Scientist: Which surface does this nanobody cover on its target, a DUF86 domain-containing protein from an uncultured Selenomonas species?

The target sequence is: MIISERDAHILQKMTQHCDEIYETLQYFGATKEEFLGNSICHGAACMEFQLVGEGIKLLSRNILGNGPEVPWNRIQEMGDFIGTQYYNADFEKIWDRIHEDIPVLREYCANLLKENNYEIIRVSPIPRK

The starting nanobody is: QVKLEESGGGLVQAGGSLRLSCAASERLSSASAMAWFRQAPGAEREFVAVIYLGVPFTYYADSVKGRFTISRDNAKVTVYLQMNNLKREDTAVYFCAVLRVGKNFLKPENYAYWGQGTQVTVSS

Colleague: It covers a mostly helical, acid-rich patch, numbering each chain sequentially. The binder's CDR1 hydrogen-bonds to target Glu107. CDR2 lies across target Tyr22 and its neighbors, reaching His99, Pro103 and Arg106, while CDR3 leans on His99. The structures and binding effects are all computed estimates that still need experimental testing.

Scientist: What happens with V101W+N104H in CDR3?

Colleague: It comes out far behind the start in the prediction. Binder Val101 only grazes target Val104, and binder Asn104 brushes target Trp95, Asp96 and Glu100. With the swaps, no reliable pose emerges. Light contact need not mean spare room, so the larger rings may crowd the interface.

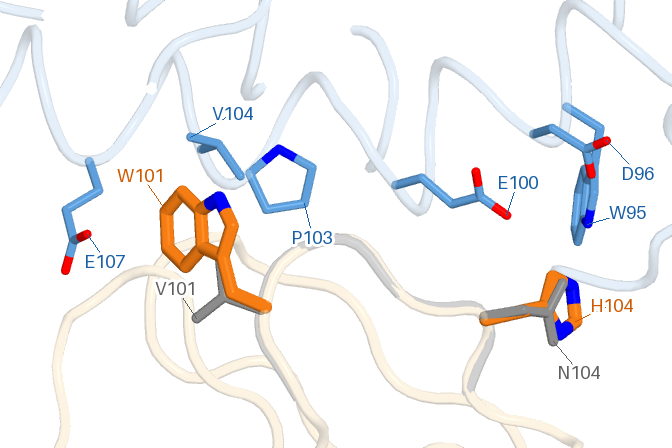
N104H and V101W laid onto the earlier pose near target Trp95, Asp96, Glu100 and Val104, with old side chains gray, new ones orange and target residues blue. The close-ups each come from a single predicted structure, whose polar contacts are dashed; only those that persist from model to model count as bonds in the text.

Scientist: And T58I+Y59N+F105W, across CDR2 and CDR3?

Colleague: The modelled interface improves greatly, making this the best design so far. Binder Ile58 gives up threonine's side-chain hydrogen bond to target Gln26 but keeps the backbone one. Asn59 only skims target Gly29 and Ala30, where tyrosine lay against Ala30 and Thr31. Trp105 offers target His99 a broader ring than phenylalanine, and binder Val55 gains contact with target Pro103. The broader ring might help, but no swap is tested alone.

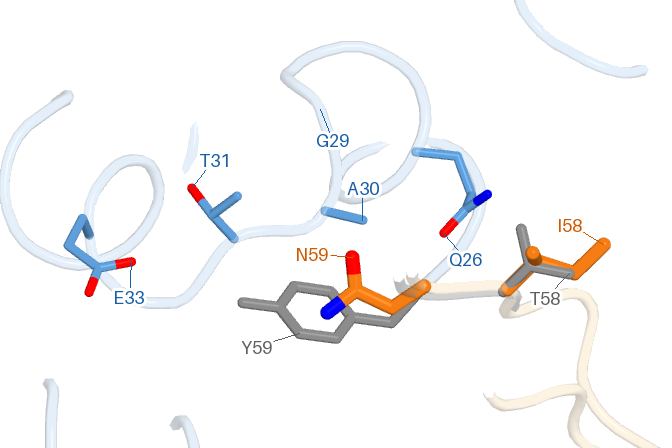
Y59N and T58I beside target Gln26, Gly29, Ala30 and Thr31.

Scientist: Building on that, what does A31I+N59I do?

Colleague: It scores far below the best design so far, and the binder docks differently. In CDR1, Ala31 nestles against target Pro103, Val104 and Glu107, with a backbone hydrogen bond to Glu107; isoleucine holds no lasting contact. Binder Ile59 ends up against target Gly43 and Tyr86. A branched side chain may not fit alanine's niche.

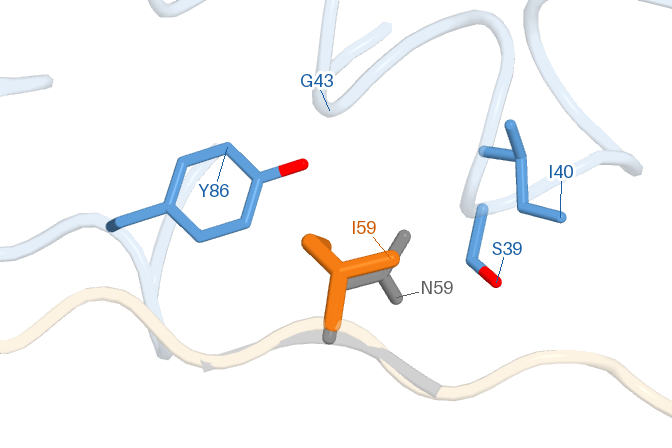
N59I near target Gly43 and Tyr86, with the old binder laid onto the new pose.

Scientist: How about S29R+M34V+V101A?

Colleague: That comes out ahead in the prediction and becomes the best design so far. Binder Ser29 hydrogen-bonds to target Glu107, whereas the long, positive arginine lies along Glu107 and forms salt bridges with both it and Glu69. Position 34 stays off the target, and Ala101 still grazes target Val104.

Elsewhere, binder Gly54 regains a backbone hydrogen bond to target Arg106, and Asn59 bonds to target Ala30's backbone. Binder Ser30 loses its side-chain bond to Glu107, and Ala31 loses touch with Pro103. Charge pairing is a plausible source of the gain, though it isn't isolated.

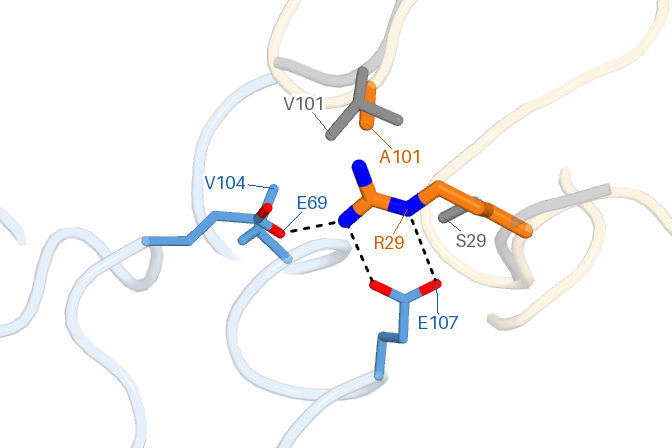
S29R and V101A with target Glu69, Val104 and Glu107.

Scientist: What comes of adding A31L+G102W?

Colleague: The pair is predicted to be strongly deleterious, leaving no dependable pose. Binder Ala31 sits against target Val104 and Glu107, and Gly102 in CDR3 just brushes target Glu100 and Val104. Both swaps put bulk where a tiny residue approaches the helix, so either could obstruct docking.

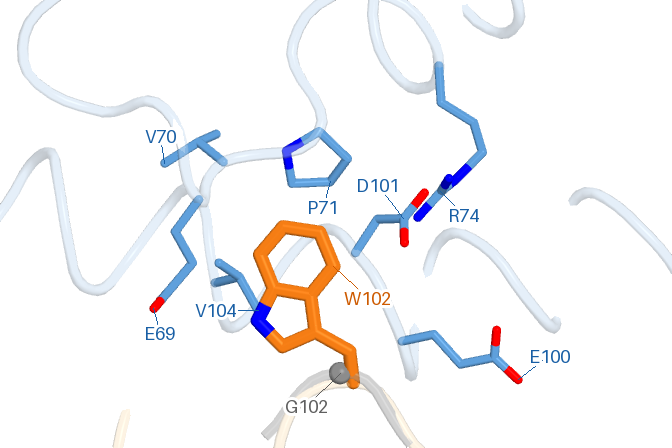
G102W laid onto the earlier pose near target Arg74, Glu100, Asp101 and Val104.

Scientist: What about S30K+Y52F+W105Q, one swap in each CDR?

Colleague: The modelled interface deteriorates sharply, and the binder's placement becomes uncertain. Its Ser30 bonds through the backbone to target Glu107, Tyr52 bonds to target His99's backbone while resting on Pro103, and Trp105 covers His99. Phenylalanine lacks the hydroxyl, glutamine lacks the ring, and lysine may be too long despite its suitable charge. Their effects can't be separated.

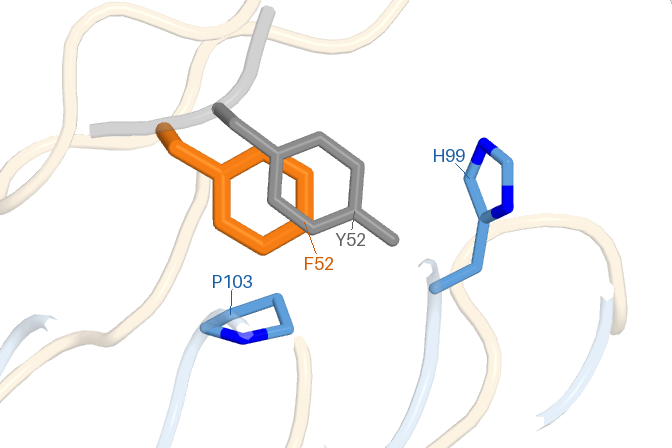
Y52F beside target His99 and Pro103.

Scientist: How does S30Y+A31S fare in CDR1?

Colleague: It falls far behind in the prediction, without a trustworthy pose. Binder Ser30 and Ala31 both present their backbones to target Glu107. Tyrosine may be too bulky for such a close approach, and serine puts a polar group against target Val104, where alanine's methyl seems better suited.

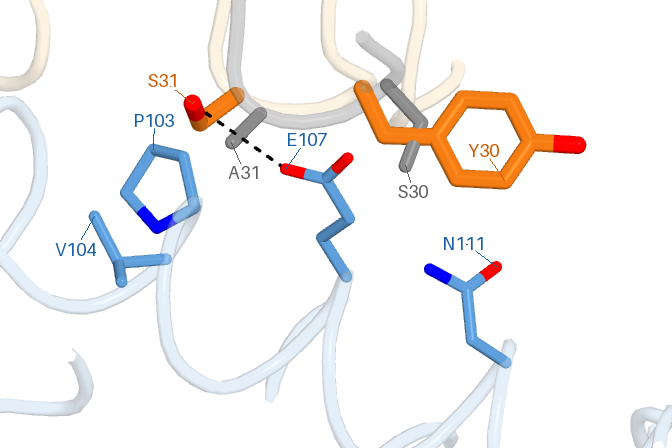
A31S and S30Y near target Pro103, Val104, Glu107 and Asn111.

Scientist: And A101V+N110D in CDR3?

Colleague: This scores above the best design so far and takes its place. The restored binder Val101 touches target Val104 as lightly as alanine does, and position 110 makes no lasting contact either way. Binder Ser30 recovers its side-chain hydrogen bond to target Glu107, and Asn59 settles against target Ala30. The swapped residues' own contacts don't explain the gain; an effect on loop shape is possible.

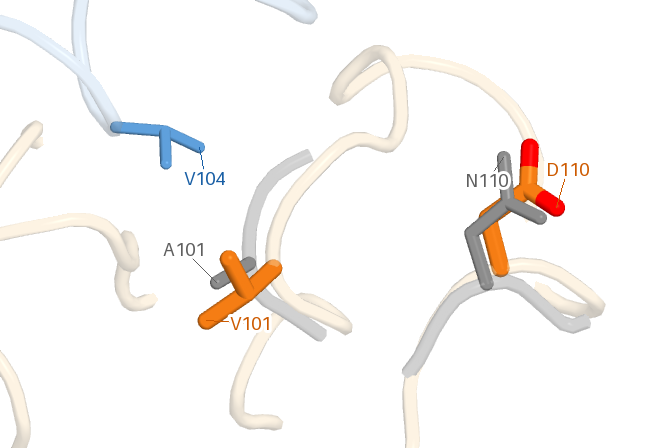
A101V and N110D, shown with target Val104.

Scientist: From there, what does S30G+V55A give?

Colleague: It scores far below, with no credible pose. Binder Ser30 holds target Glu107 through both backbone and hydroxyl, and Val55 in CDR2 rests against target Tyr22 and Arg106. Glycine removes the hydroxyl and may loosen the loop, while alanine offers less nonpolar surface. Either loss could matter.

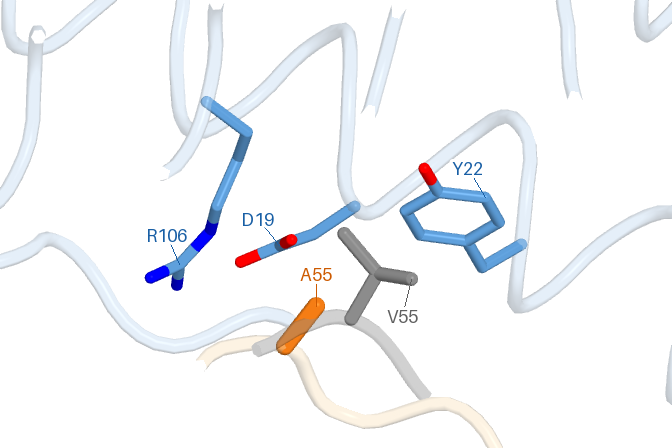
V55A beside target Asp19, Tyr22 and Arg106.

Scientist: What about L99G+V101A+A112D, all in CDR3?

Colleague: The modelled interface deteriorates markedly, and the pose shifts. Binder positions 99 and 112 have no steady target contact before or after, while 101 moves from target Val104 to His99. Binder Arg29 loses its hold on target Glu69 and Glu107. New contacts don't make up for it: binder Arg27 pairs with Glu107, Ser30 meets target Pro103, and Tyr52 meets target Tyr22. Perhaps the swapped residues normally support CDR3's shape.

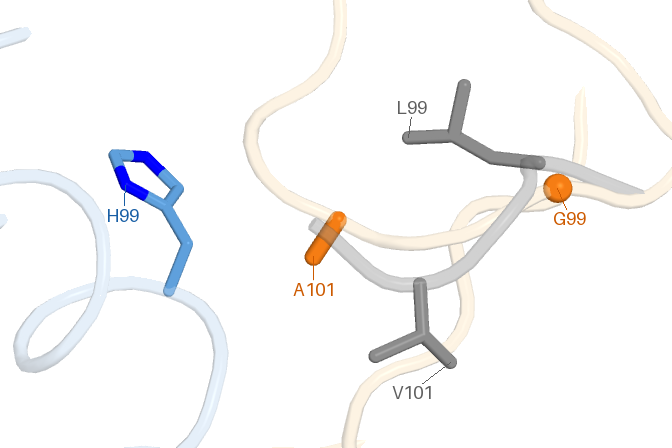
V101A and L99G with target His99, the old binder laid onto the new pose.

Scientist: How does S30G+V101A do?

Colleague: It is predicted to be highly deleterious, and no pose is reliable. The binder loses the Ser30 hydroxyl that bonds to target Glu107 and trims Val101 beside target Val104. Since Ala101 appears in an earlier improved design, I suspect the glycine more.

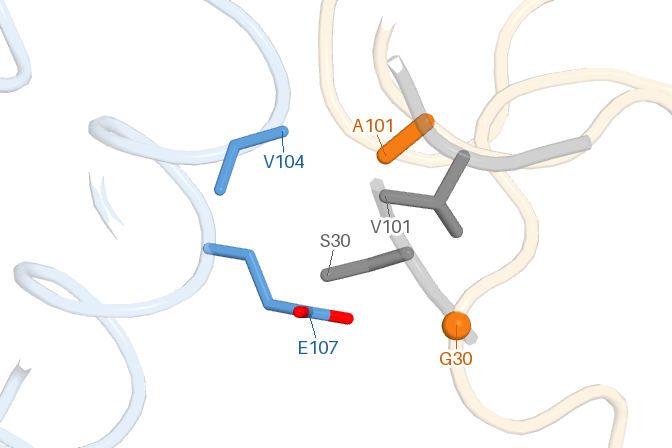
S30G and V101A laid onto the earlier pose near target Val104 and Glu107.

Scientist: And I58V+G102F?

Colleague: That lands far behind in the prediction, with the docking unresolved. Binder Ile58 bonds to target Gln26 through its backbone, which valine could also do. Phenylalanine at binder position 102, close to target Glu100 and Val104, seems the likelier problem, echoing the design with tryptophan there.

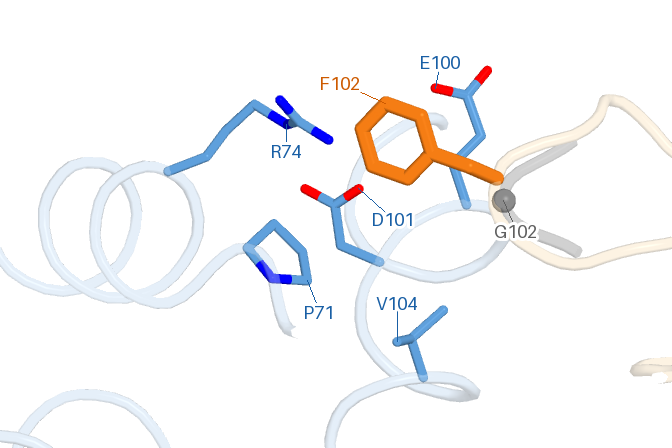
G102F laid onto the earlier pose near target Arg74, Glu100, Asp101 and Val104.

Scientist: What is the outcome for S30D+P56G+F57Y?

Colleague: A large deterioration of the modelled interface, with no convincing pose. Aspartate at binder position 30 could repel target Glu107, serine's partner. Binder Pro56 lies against target Asp19, Tyr22 and Glu23, and glycine gives up both its surface and its stiffness. Binder Phe57 fits among target Tyr22, Leu25, Ala30 and His99, where an added hydroxyl may be hard to accommodate.

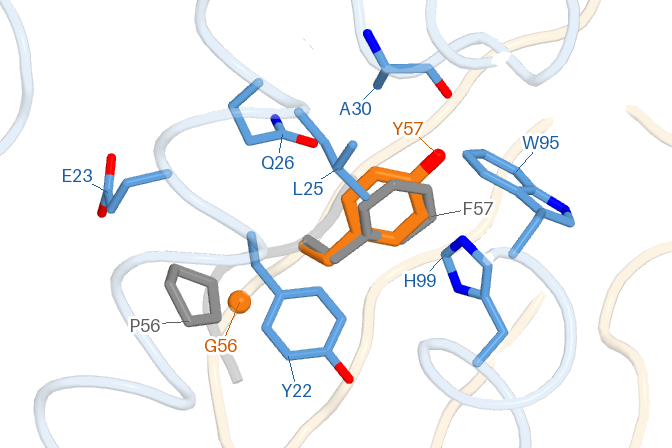
F57Y and P56G laid onto the earlier pose near target Tyr22, Glu23, Leu25, Ala30 and His99.

Scientist: What happens with V55A+V101A?

Colleague: It too scores far below the best design so far, and the pose is uncertain. Binder Val101 merely brushes target Val104, but Val55 makes fuller contact with target Tyr22 and Arg106. With Ser30 intact here, the result hints that shrinking position 55 carries its own cost.

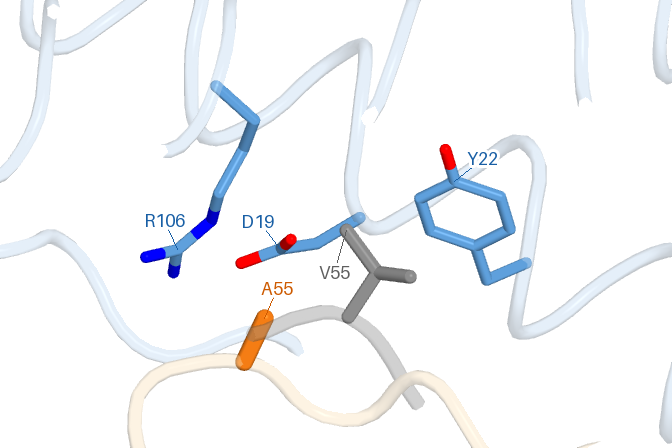
V55A with target Asp19, Tyr22 and Arg106.

Scientist: And the combination S30G+V55A+V101A?

Colleague: The prediction puts it far behind, again without a settled pose. It trims the binder side chains facing target Glu107, Tyr22, Arg106 and Val104. Each pair among these swaps already fares badly, and adding the third brings no rescue.

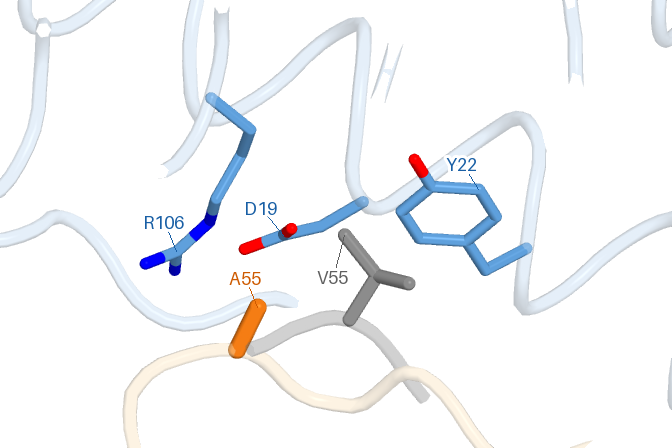
The V55A swap near target Asp19, Tyr22 and Arg106.

Scientist: What about S30G+V55A+L99G?

Colleague: This is predicted to be strongly deleterious, with no dependable placement. Binder Leu99 has no lasting target contact to lose. Removing the hydroxyl at target Glu107 and the valine at Tyr22 and Arg106 already disrupts the pose, so we learn little about Leu99.

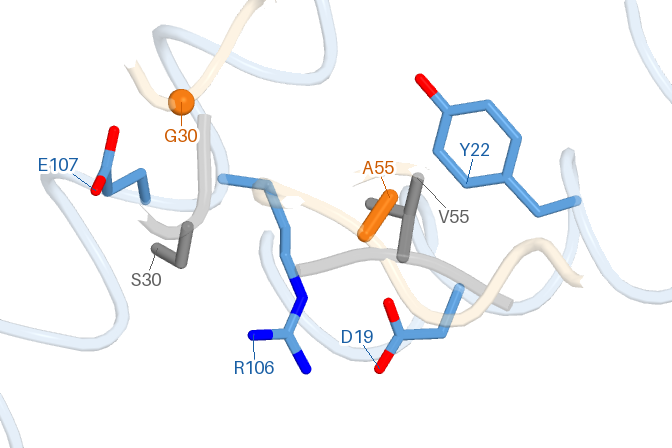
V55A and S30G with target Asp19, Tyr22, Arg106 and Glu107.

Scientist: How does S30G+A33S fare?

Colleague: It scores far below, though a pose does form. Binder Gly30 only skims target Glu107, losing serine's hydrogen bonds, and neighboring Arg29 loses its salt bridges to Glu69 and Glu107. Binder Asn104 gains contact with target Glu100, while position 33 stays off the target. Ser30 may therefore help position Arg29, although A33S could also disturb the loop.

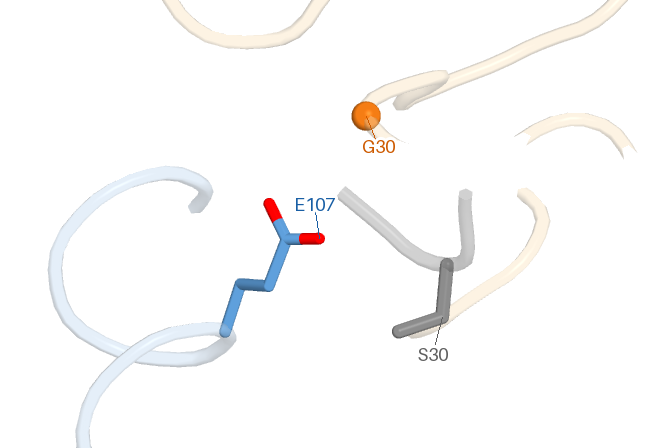
S30G beside target Glu107, with the old binder laid onto the new pose.

Scientist: And V55A+V101A+P108E?

Colleague: The modelled interface deteriorates substantially. Binder Ala55 still meets target Arg106 but no longer Tyr22, and Ala101 loses its light touch on target Val104. Position 108 in CDR3 stays clear of the target either way, and binder Ser30 loses its side-chain bond to Glu107. This fits valine being needed to reach Tyr22, though losing proline may also alter CDR3.

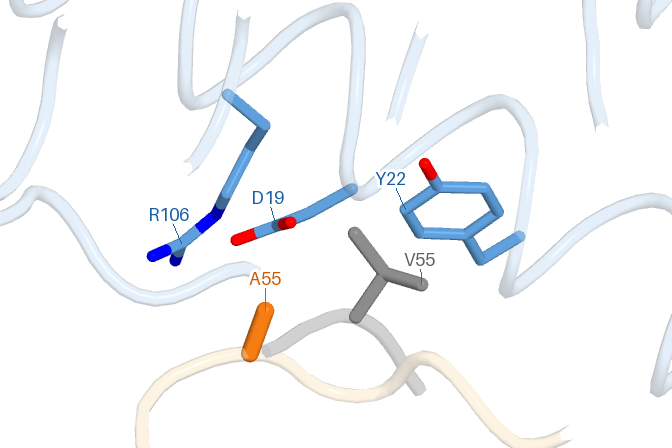
V55A shown against target Asp19, Tyr22 and Arg106.

Scientist: So which design is best overall?

Colleague: The one carrying S29R+M34V+T58I+Y59N+F105W+N110D, with position 101 back at valine. It comes out far ahead of the start in the prediction, and its interface is modelled with confidence.

Its sequence is: QVKLEESGGGLVQAGGSLRLSCAASERLRSASAVAWFRQAPGAEREFVAVIYLGVPFINYADSVKGRFTISRDNAKVTVYLQMNNLKREDTAVYFCAVLRVGKNWLKPEDYAYWGQGTQVTVSS

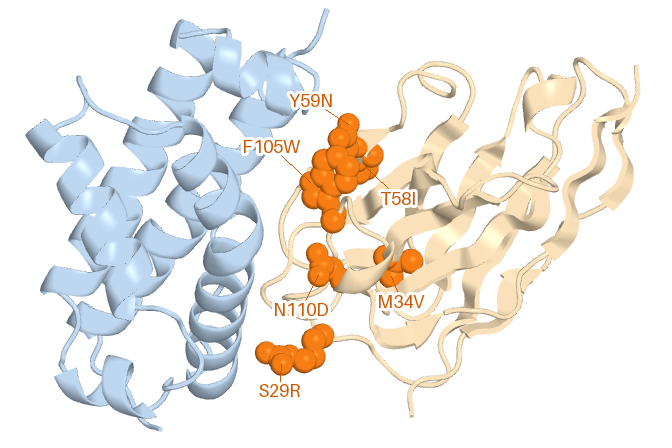
The final complex, with the target pale blue, the binder pale orange and side chains that differ from the start as orange spheres.

Scientist: What does this target want from a binder?

Colleague: In CDR1, the predictions favor a long, positive Arg29 reaching target Glu69 and Glu107, a small hydrogen-bonding Ser30, and a compact Ala31 against target Val104. In CDR2, they favor nonpolar Val55, Pro56 and Phe57 around target Tyr22, Tyr52 bonding to target His99, and backbone bonds from Gly54 and Ile58 to target Arg106 and Gln26. Binder Asn59 rests on target Ala30, and in CDR3 the aromatic Trp105 covers His99.

They disfavor bulk at binder positions 31 and 102, replacing Ser30, and shrinking Val55. Because the swaps always come in groups, these single-position preferences remain inferences.